Mutating a nanobody against a Lysinibacillus group-specific protein

Target sequence: MLNIAIDEMKVEEIVREEAQKKVERAIIQHTLWDMNELSRQVCMSIPFIKDHFFYNEDFPKFKVGSKWLMPAQEAHDYVVKWLKRQSKQ

Starting nanobody (VHH) sequence: QVQLQESGGGSVQAGGSLRLSCVASGSIVSLITMDWYRQAPGKQRELVAGIFSYGGTFYGDFVKGRFTISRDNAKNTVYLQMDSLKPEDTAVYYCAADEYGIYEPFLDYWGHGTQVTVSS

Predicted starting complex, target first:
């Protein structure tokens, strides 16, 4: 009995942790980011972003009036891939 | 575990075309990119092209519009159309996949490679 209850609690904890990770990923999935939100989400300064990847042709961005907007999921995936390429995997 | 299998390699004369395919099988959870790399004897492996899960593409500088990467999500397959082939394109071409890990931040998968030979 007790050992069975302990095993069930461990399984429930693992499932709960996996669900929290999925929720955290969903929270970073805004529809669009402006430059300030991009900077916050990737933990990089705006000058760094502009100097290193923002103006690359393949970086997903739109100019609307005087403002740059990025599709959130695409920008996130781009930056993660860009970081992996910098680390010389 | 993800497995990648390349196909479509072979021999062709300079100026010819080849189409490489890479089929992904296994548990794919949160794919970032599927890529093509190549390695010629005595040279470092270099990026040829990549495609994001959302469809954005990128290419190595040497491609210069000659190659096109595309994806068929229904078949879990990525294609590399190679046109205007040159002898310097002779290499083993590898398919690779990057994804987000559940227990590790990133997971890398590699295929076995397919030989492309371009004769003058």

The site is a helical stretch of the target from Gln73 to Arg85, together with loop residues Asp58 and Pro60. It offers acidic, basic and hydrophobic side chains. Residues are numbered sequentially along each chain, without an antibody scheme.

Structures and outcomes alike are computed, with every effect taken from a comparison of modelled interfaces and none measured. Each step mutates the binder and is judged against the parent sequence, the best design so far.

Step 1. Problem: What is the predicted effect on binding of leucine in place of Phe52? Solution: Negative, and strongly so. In the parent sequence this CDR2 ring rests against the target's Asp77, Tyr78 and Lys81, while the variant cannot be placed reliably. Leucine is hydrophobic too, so the site probably needs the breadth of a flat ring.

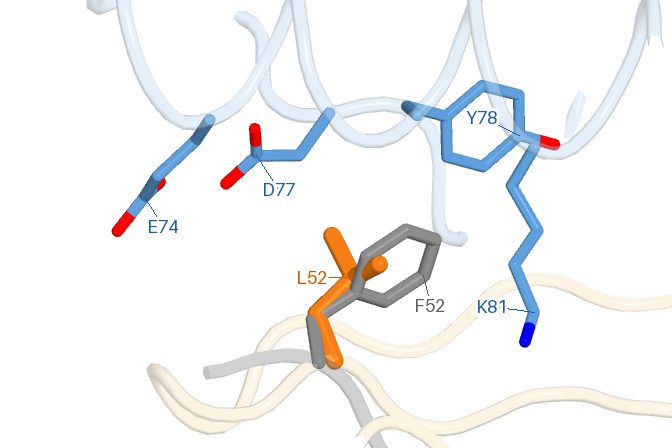
Leucine in place of Phe52 near target Asp77, Tyr78 and Lys81, with the old side chain gray, the new one orange and target residues blue. Only one of the repeated predictions is pictured each time, with dashes for its possible hydrogen bonds; the text goes by what most predictions agree on, which may be fewer bonds.

Step 2. Problem: Could you check whether arginine in place of Ser30, with phenylalanine in place of Tyr100, gives the target a stronger predicted partner? Solution: No, an equivalent one, so the parent sequence stays. Arg30 gives CDR1 a new salt bridge to target Asp77. In CDR3, Phe100 still touches target His76 but loses the tyrosine's hydrogen bonds to His76 and Asp77 and its contact with Val80. Gain and loss may cancel.

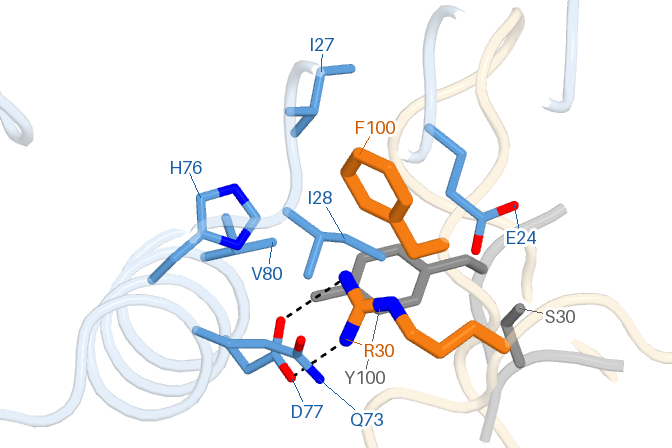
Arginine in place of Ser30 and phenylalanine in place of Tyr100, with target His76, Asp77 and Val80.

Step 3. Problem: Would a variant with alanine in place of Gly56 be expected to outcompete the parent sequence? Solution: No, plausibly it would lose. This CDR2 glycine has no lasting target contact and the variant's placement is uncertain, so contacts do not explain the result. Perhaps the loop needs a backbone shape that glycine adopts most easily.

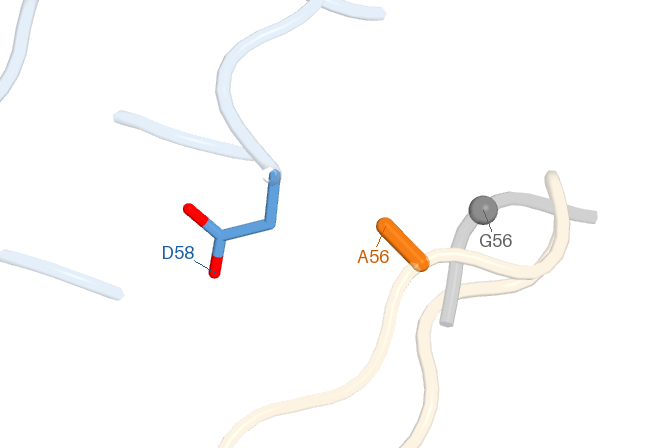
Alanine in place of Gly56, with target Asp58.

Step 4. Problem: With glycine in place of Tyr100, is predicted binding stronger or weaker? Solution: Weaker. The tyrosine hydrogen-bonds to target His76 and Asp77 and leans on Val80, and the variant has no dependable pose. Removing the side chain presumably gives up that hold and loosens CDR3.

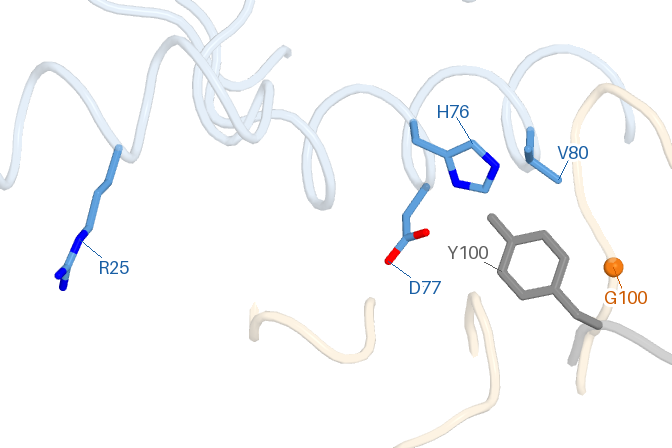
Glycine in place of Tyr100, with target His76, Asp77 and Val80.

Step 5. Problem: Are serine in place of Thr33 and histidines in place of Phe52 and Phe58 harmful or helpful to the modelled complex? Solution: Harmful. In the parent sequence, Thr33 hydrogen-bonds to target Lys81, Phe52 lies against that same lysine, and Phe58 touches target Asp58. The variant finds no convincing position. All three replacements offer less hydrophobic surface, but their effects cannot be separated.

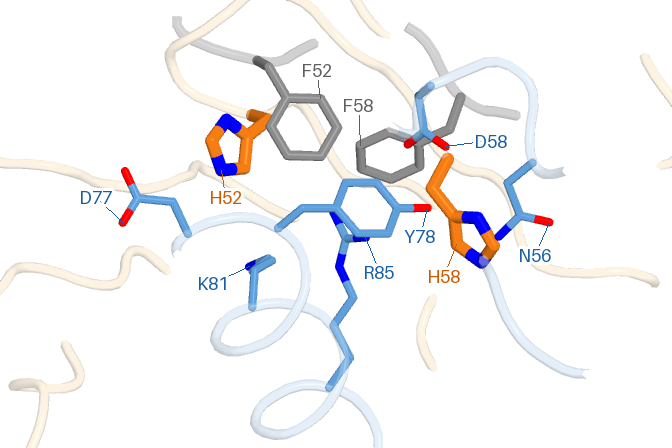
Histidines in place of Phe52 and Phe58, with target Asp58, Tyr78, Lys81 and Arg85.

Step 6. Problem: Suppose we are considering ordering the variant with arginine in place of Tyr100. Is it predicted to bind better or worse? Solution: Better, and it becomes the parent sequence. Arg100 trades the tyrosine's contacts with target His76 and Val80 for one with Gln73, and forms a salt bridge to Asp77. The binder shifts, with Phe52 leaving target Asp77 and Phe106 leaving target Lys84. Pairing a positive charge with the aspartate likely outweighs these losses.

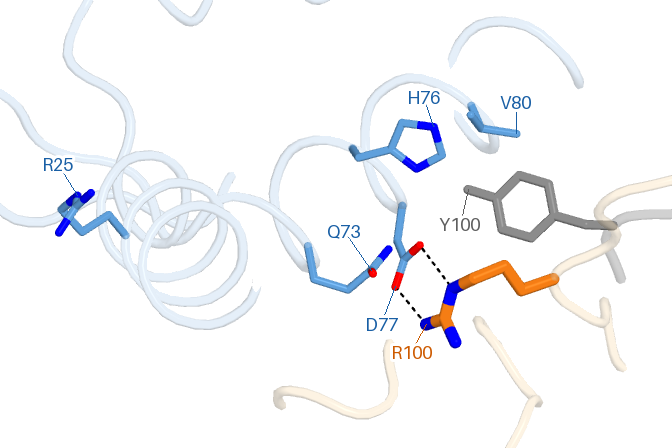
Arginine in place of Tyr100, with target Gln73, His76, Asp77 and Val80.

Step 7. Problem: How do leucine in place of Tyr54 and glutamine in place of Phe58 affect predicted binding? Solution: Negatively, by a wide margin. In the shifted pose, Tyr54 hydrogen-bonds to the backbone of target Asp58 and rests on Pro60 and Glu74, while Phe58 lies against target Arg85. The variant has no trustworthy pose. Rings suit proline and arginine surfaces, so losing either could be responsible.

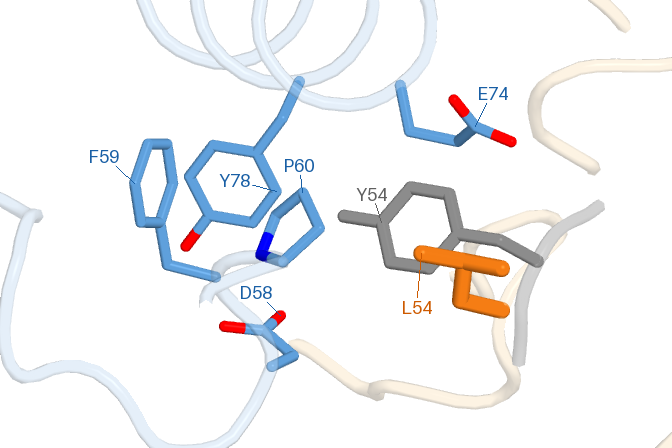
Leucine in place of Tyr54, with target Asp58, Pro60 and Glu74.

Step 8. Problem: Do leucine in place of Ile32, asparagine in place of Thr57 and tyrosine in place of Phe58 give the target a stronger predicted partner? Solution: No, a much weaker one. In the parent sequence, Ile32 meets target Asp77, Thr57 grazes target Asp58, and Phe58 meets target Arg85. The variant cannot be positioned with confidence. These modest changes may upset a close fit, though the contacts identify no culprit.

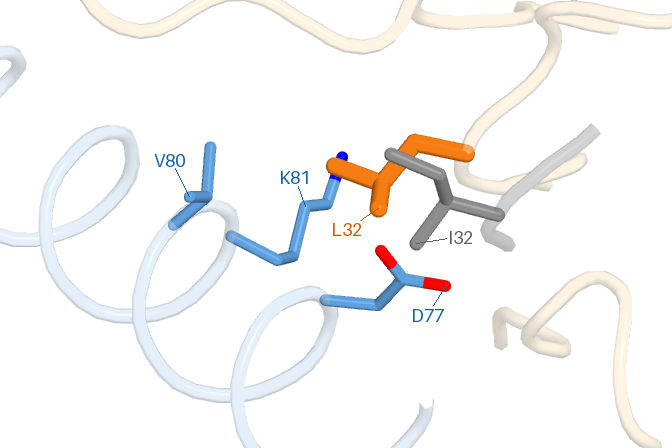
Leucine in place of Ile32, with target Asp77, Val80 and Lys81.

Step 9. Problem: Would asparagine in place of Gly56 be expected to let the binder outcompete the parent sequence? Solution: No, plausibly it would lose. Where glycine only brushes target Asp58, Asn56 presses against it and hydrogen-bonds to its backbone, but the binder's Tyr54 loses its own bond to that backbone. Since alanine also fares worse, any side chain here may disturb the loop.

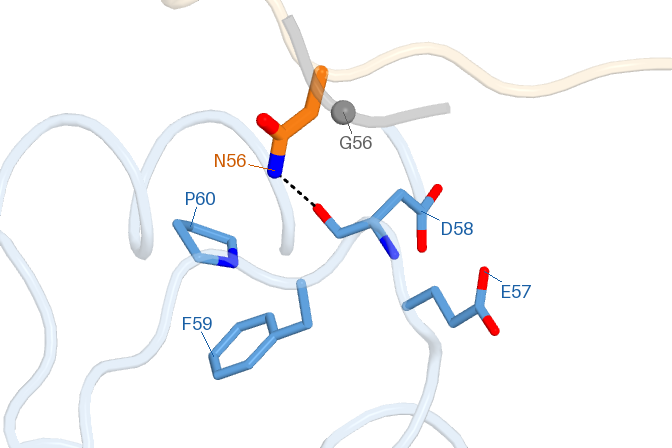
Asparagine in place of Gly56, with target Glu57, Asp58 and Pro60.

Step 10. Problem: With lysine in place of Thr57 and glutamate in place of Asp108, is predicted binding stronger or weaker? Solution: Stronger, and both mutations enter the parent sequence. Lys57, like the threonine, hardly reaches target Asp58. In CDR3, Asp108 no longer holds the salt bridge to target Lys84 that it makes in the starting design. Glu108 restores it, and Phe106 returns to that lysine. Glutamate's extra reach is a plausible reason, although neither mutation is tested alone.

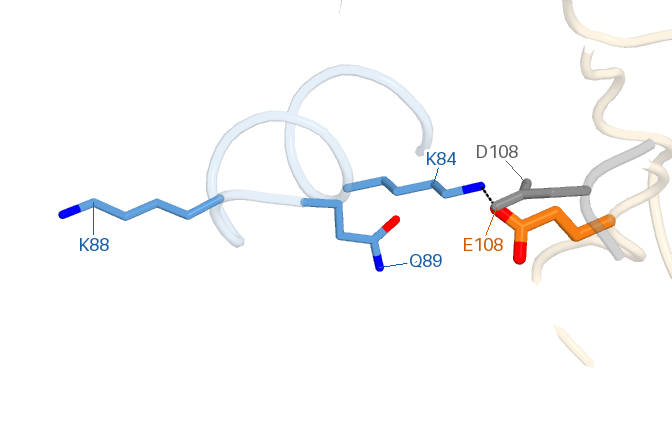
Glutamate in place of Asp108, with target Lys84 and Lys88.

Step 11. Problem: Are glutamate in place of Phe52 and lysine in place of Tyr54 harmful or helpful to the modelled complex? Solution: Very harmful. The parent's Phe52 covers target Tyr78 and Lys81, its Tyr54 covers target Pro60 and Glu74, and the variant yields no credible pose. The new charges look complementary to Lys81 and Glu74, yet flexible charged chains apparently cannot replace the rings' packing.

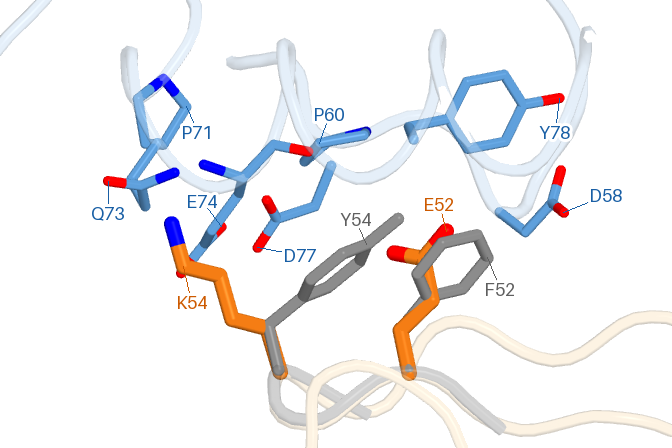
Glutamate in place of Phe52 and lysine in place of Tyr54, laid onto the parent's pose, with target Pro60, Glu74 and Tyr78.

Step 12. Problem: Before we order it, is the variant with glycine in place of Ser30 and leucine in place of Pro105 predicted to bind better or worse? Solution: Neither; it is about the same, and the parent sequence stays. Position 30 has no steady contact either way, and Leu105 gives up proline's faint touch on target Val80. The binder's Glu104 gains a hydrogen bond to target His76, and Glu108 a salt bridge to target Lys88. Such additions may be too exposed to water to count for much.

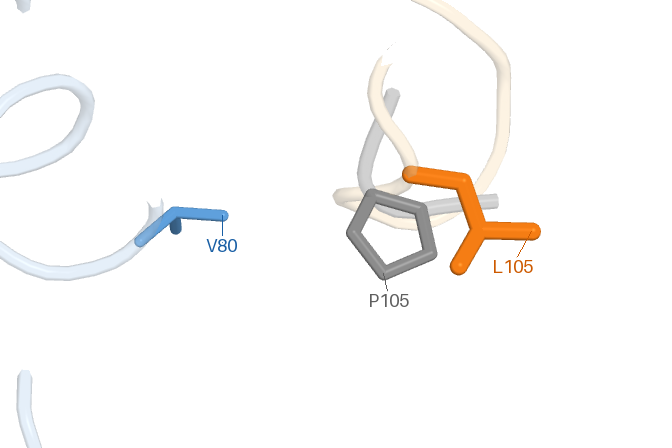
Leucine in place of Pro105, with target Val80.

Step 13. Problem: What is the predicted effect of asparagine in place of Phe52 and isoleucine in place of Tyr54? Solution: Negative, and heavily so. The variant has no reliable placement. Asparagine offers target Tyr78 and Lys81 little hydrophobic surface, and isoleucine lacks both the ring that covers target Pro60 and a hydroxyl for hydrogen bonding. Again the aromatic pair seems hard to replace.

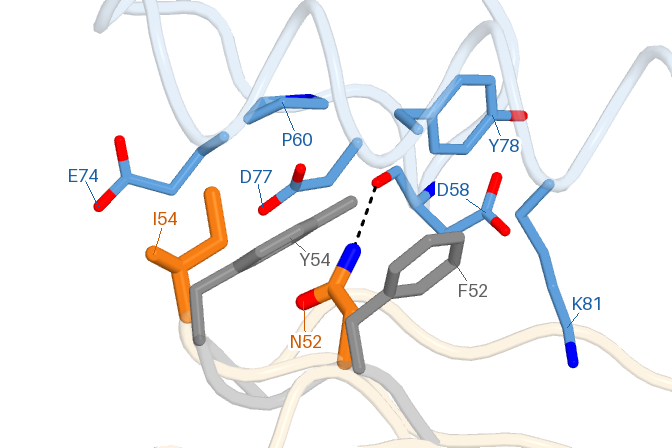
Asparagine in place of Phe52 and isoleucine in place of Tyr54, with target Asp58, Pro60, Tyr78 and Lys81.

Step 14. Problem: Could you check whether isoleucine in place of Leu31, glycine in place of Glu104 and tryptophan in place of Phe106 make a stronger predicted partner? Solution: Yes, a stronger one, and all three join the parent sequence. Positions 31 and 104 make no steady target contact before or after. Trp106 keeps phenylalanine's contacts with target Val80 and Lys84 and adds Asp77 and Lys81, while Glu108 loses its bridge to Lys84. The larger ring spanning more of the helix is the likeliest explanation, though it is not isolated.

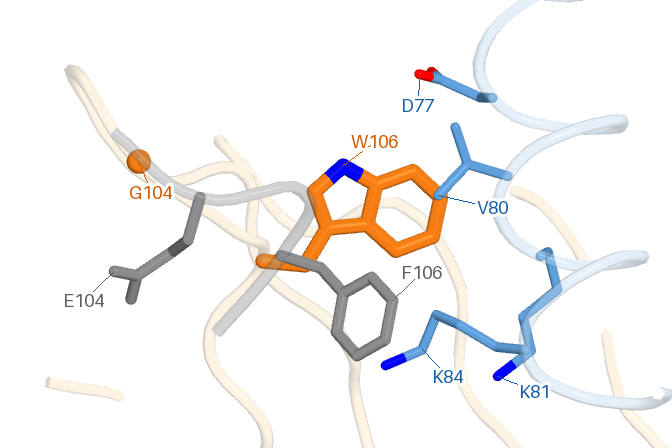
Tryptophan in place of Phe106 and glycine in place of Glu104, with target Asp77, Val80, Lys81 and Lys84.

Step 15. Problem: Would a variant with glycine in place of Tyr103 and glutamate in place of Leu107 be expected to outcompete the parent sequence? Solution: Plausibly not; they look evenly matched, and the parent stays. Neither CDR3 position engages the target consistently in either design, which may explain why such different side chains are tolerated.

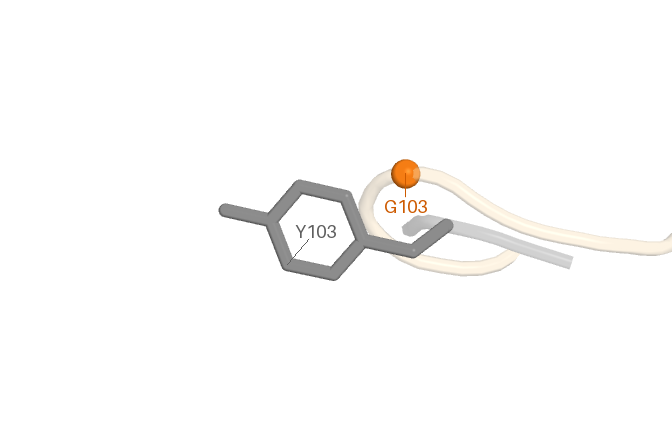
Glycine in place of Tyr103, with no target residue near enough to draw.

Step 16. Problem: With glutamine in place of Glu99, glycine in place of Tyr103 and leucine in place of Pro105, is predicted binding stronger or weaker? Solution: Neither; about equal, so the parent sequence is kept. Old and new residues alike lack stable target contacts, suggesting that these CDR3 side chains contribute little.

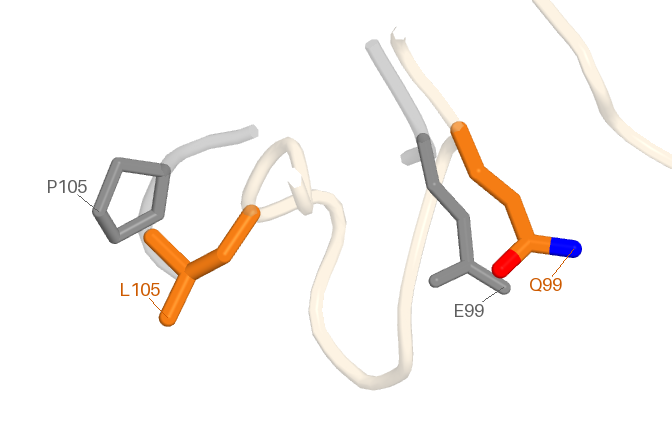
Glutamine in place of Glu99 and leucine in place of Pro105, with no target residue near enough to draw.

The best design comes from step 14 and carries Ile31, Lys57, Arg100, Gly104, Trp106 and Glu108. It is predicted to bind far better than the start, with moderate confidence in the modelled interface.

Final sequence: QVQLQESGGGSVQAGGSLRLSCVASGSIVSIITMDWYRQAPGKQRELVAGIFSYGGKFYGDFVKGRFTISRDNAKNTVYLQMDSLKPEDTAVYYCAADERGIYGPWLEYWGHGTQVTVSS

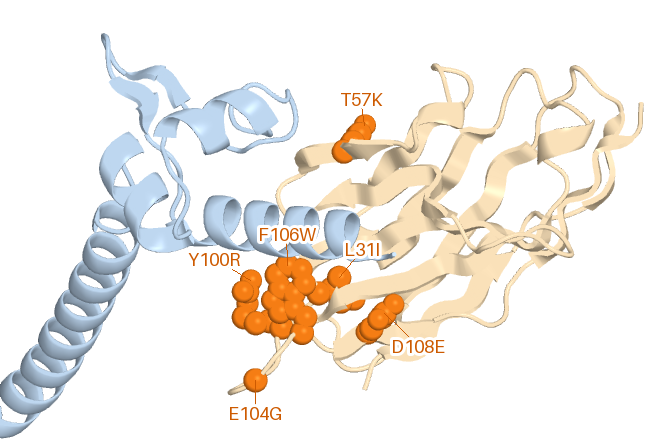
The final complex, with the target pale blue, the binder pale orange and side chains that differ from the start as orange spheres.

What does this target want from a binder? The predictions favor aromatic rings in CDR2: Phe52 against target Tyr78 and Lys81, Tyr54 against the target's Asp58 backbone, Pro60 and Glu74, and Phe58 against target Lys81 and Arg85. The evidence is most direct for Phe52, since the other two are only changed in combination. In CDR3 they favor a long positive side chain at 100 for target Asp77, and probably a large ring at 106 across target Val80, Lys81 and Lys84.

The final model also keeps binder Ile32 against target Asp77 and surrounds target Lys81 with binder Thr33, Asp35 and Asp98, the last also pairing with target Lys84. The two aspartates are never varied, so their value is inferred. Binder positions 30, 99, 103, 105 and 107 appear tolerant. The predictions argue against replacing the CDR2 rings with aliphatic, polar or charged residues, adding a side chain at 56, or removing the one at 100.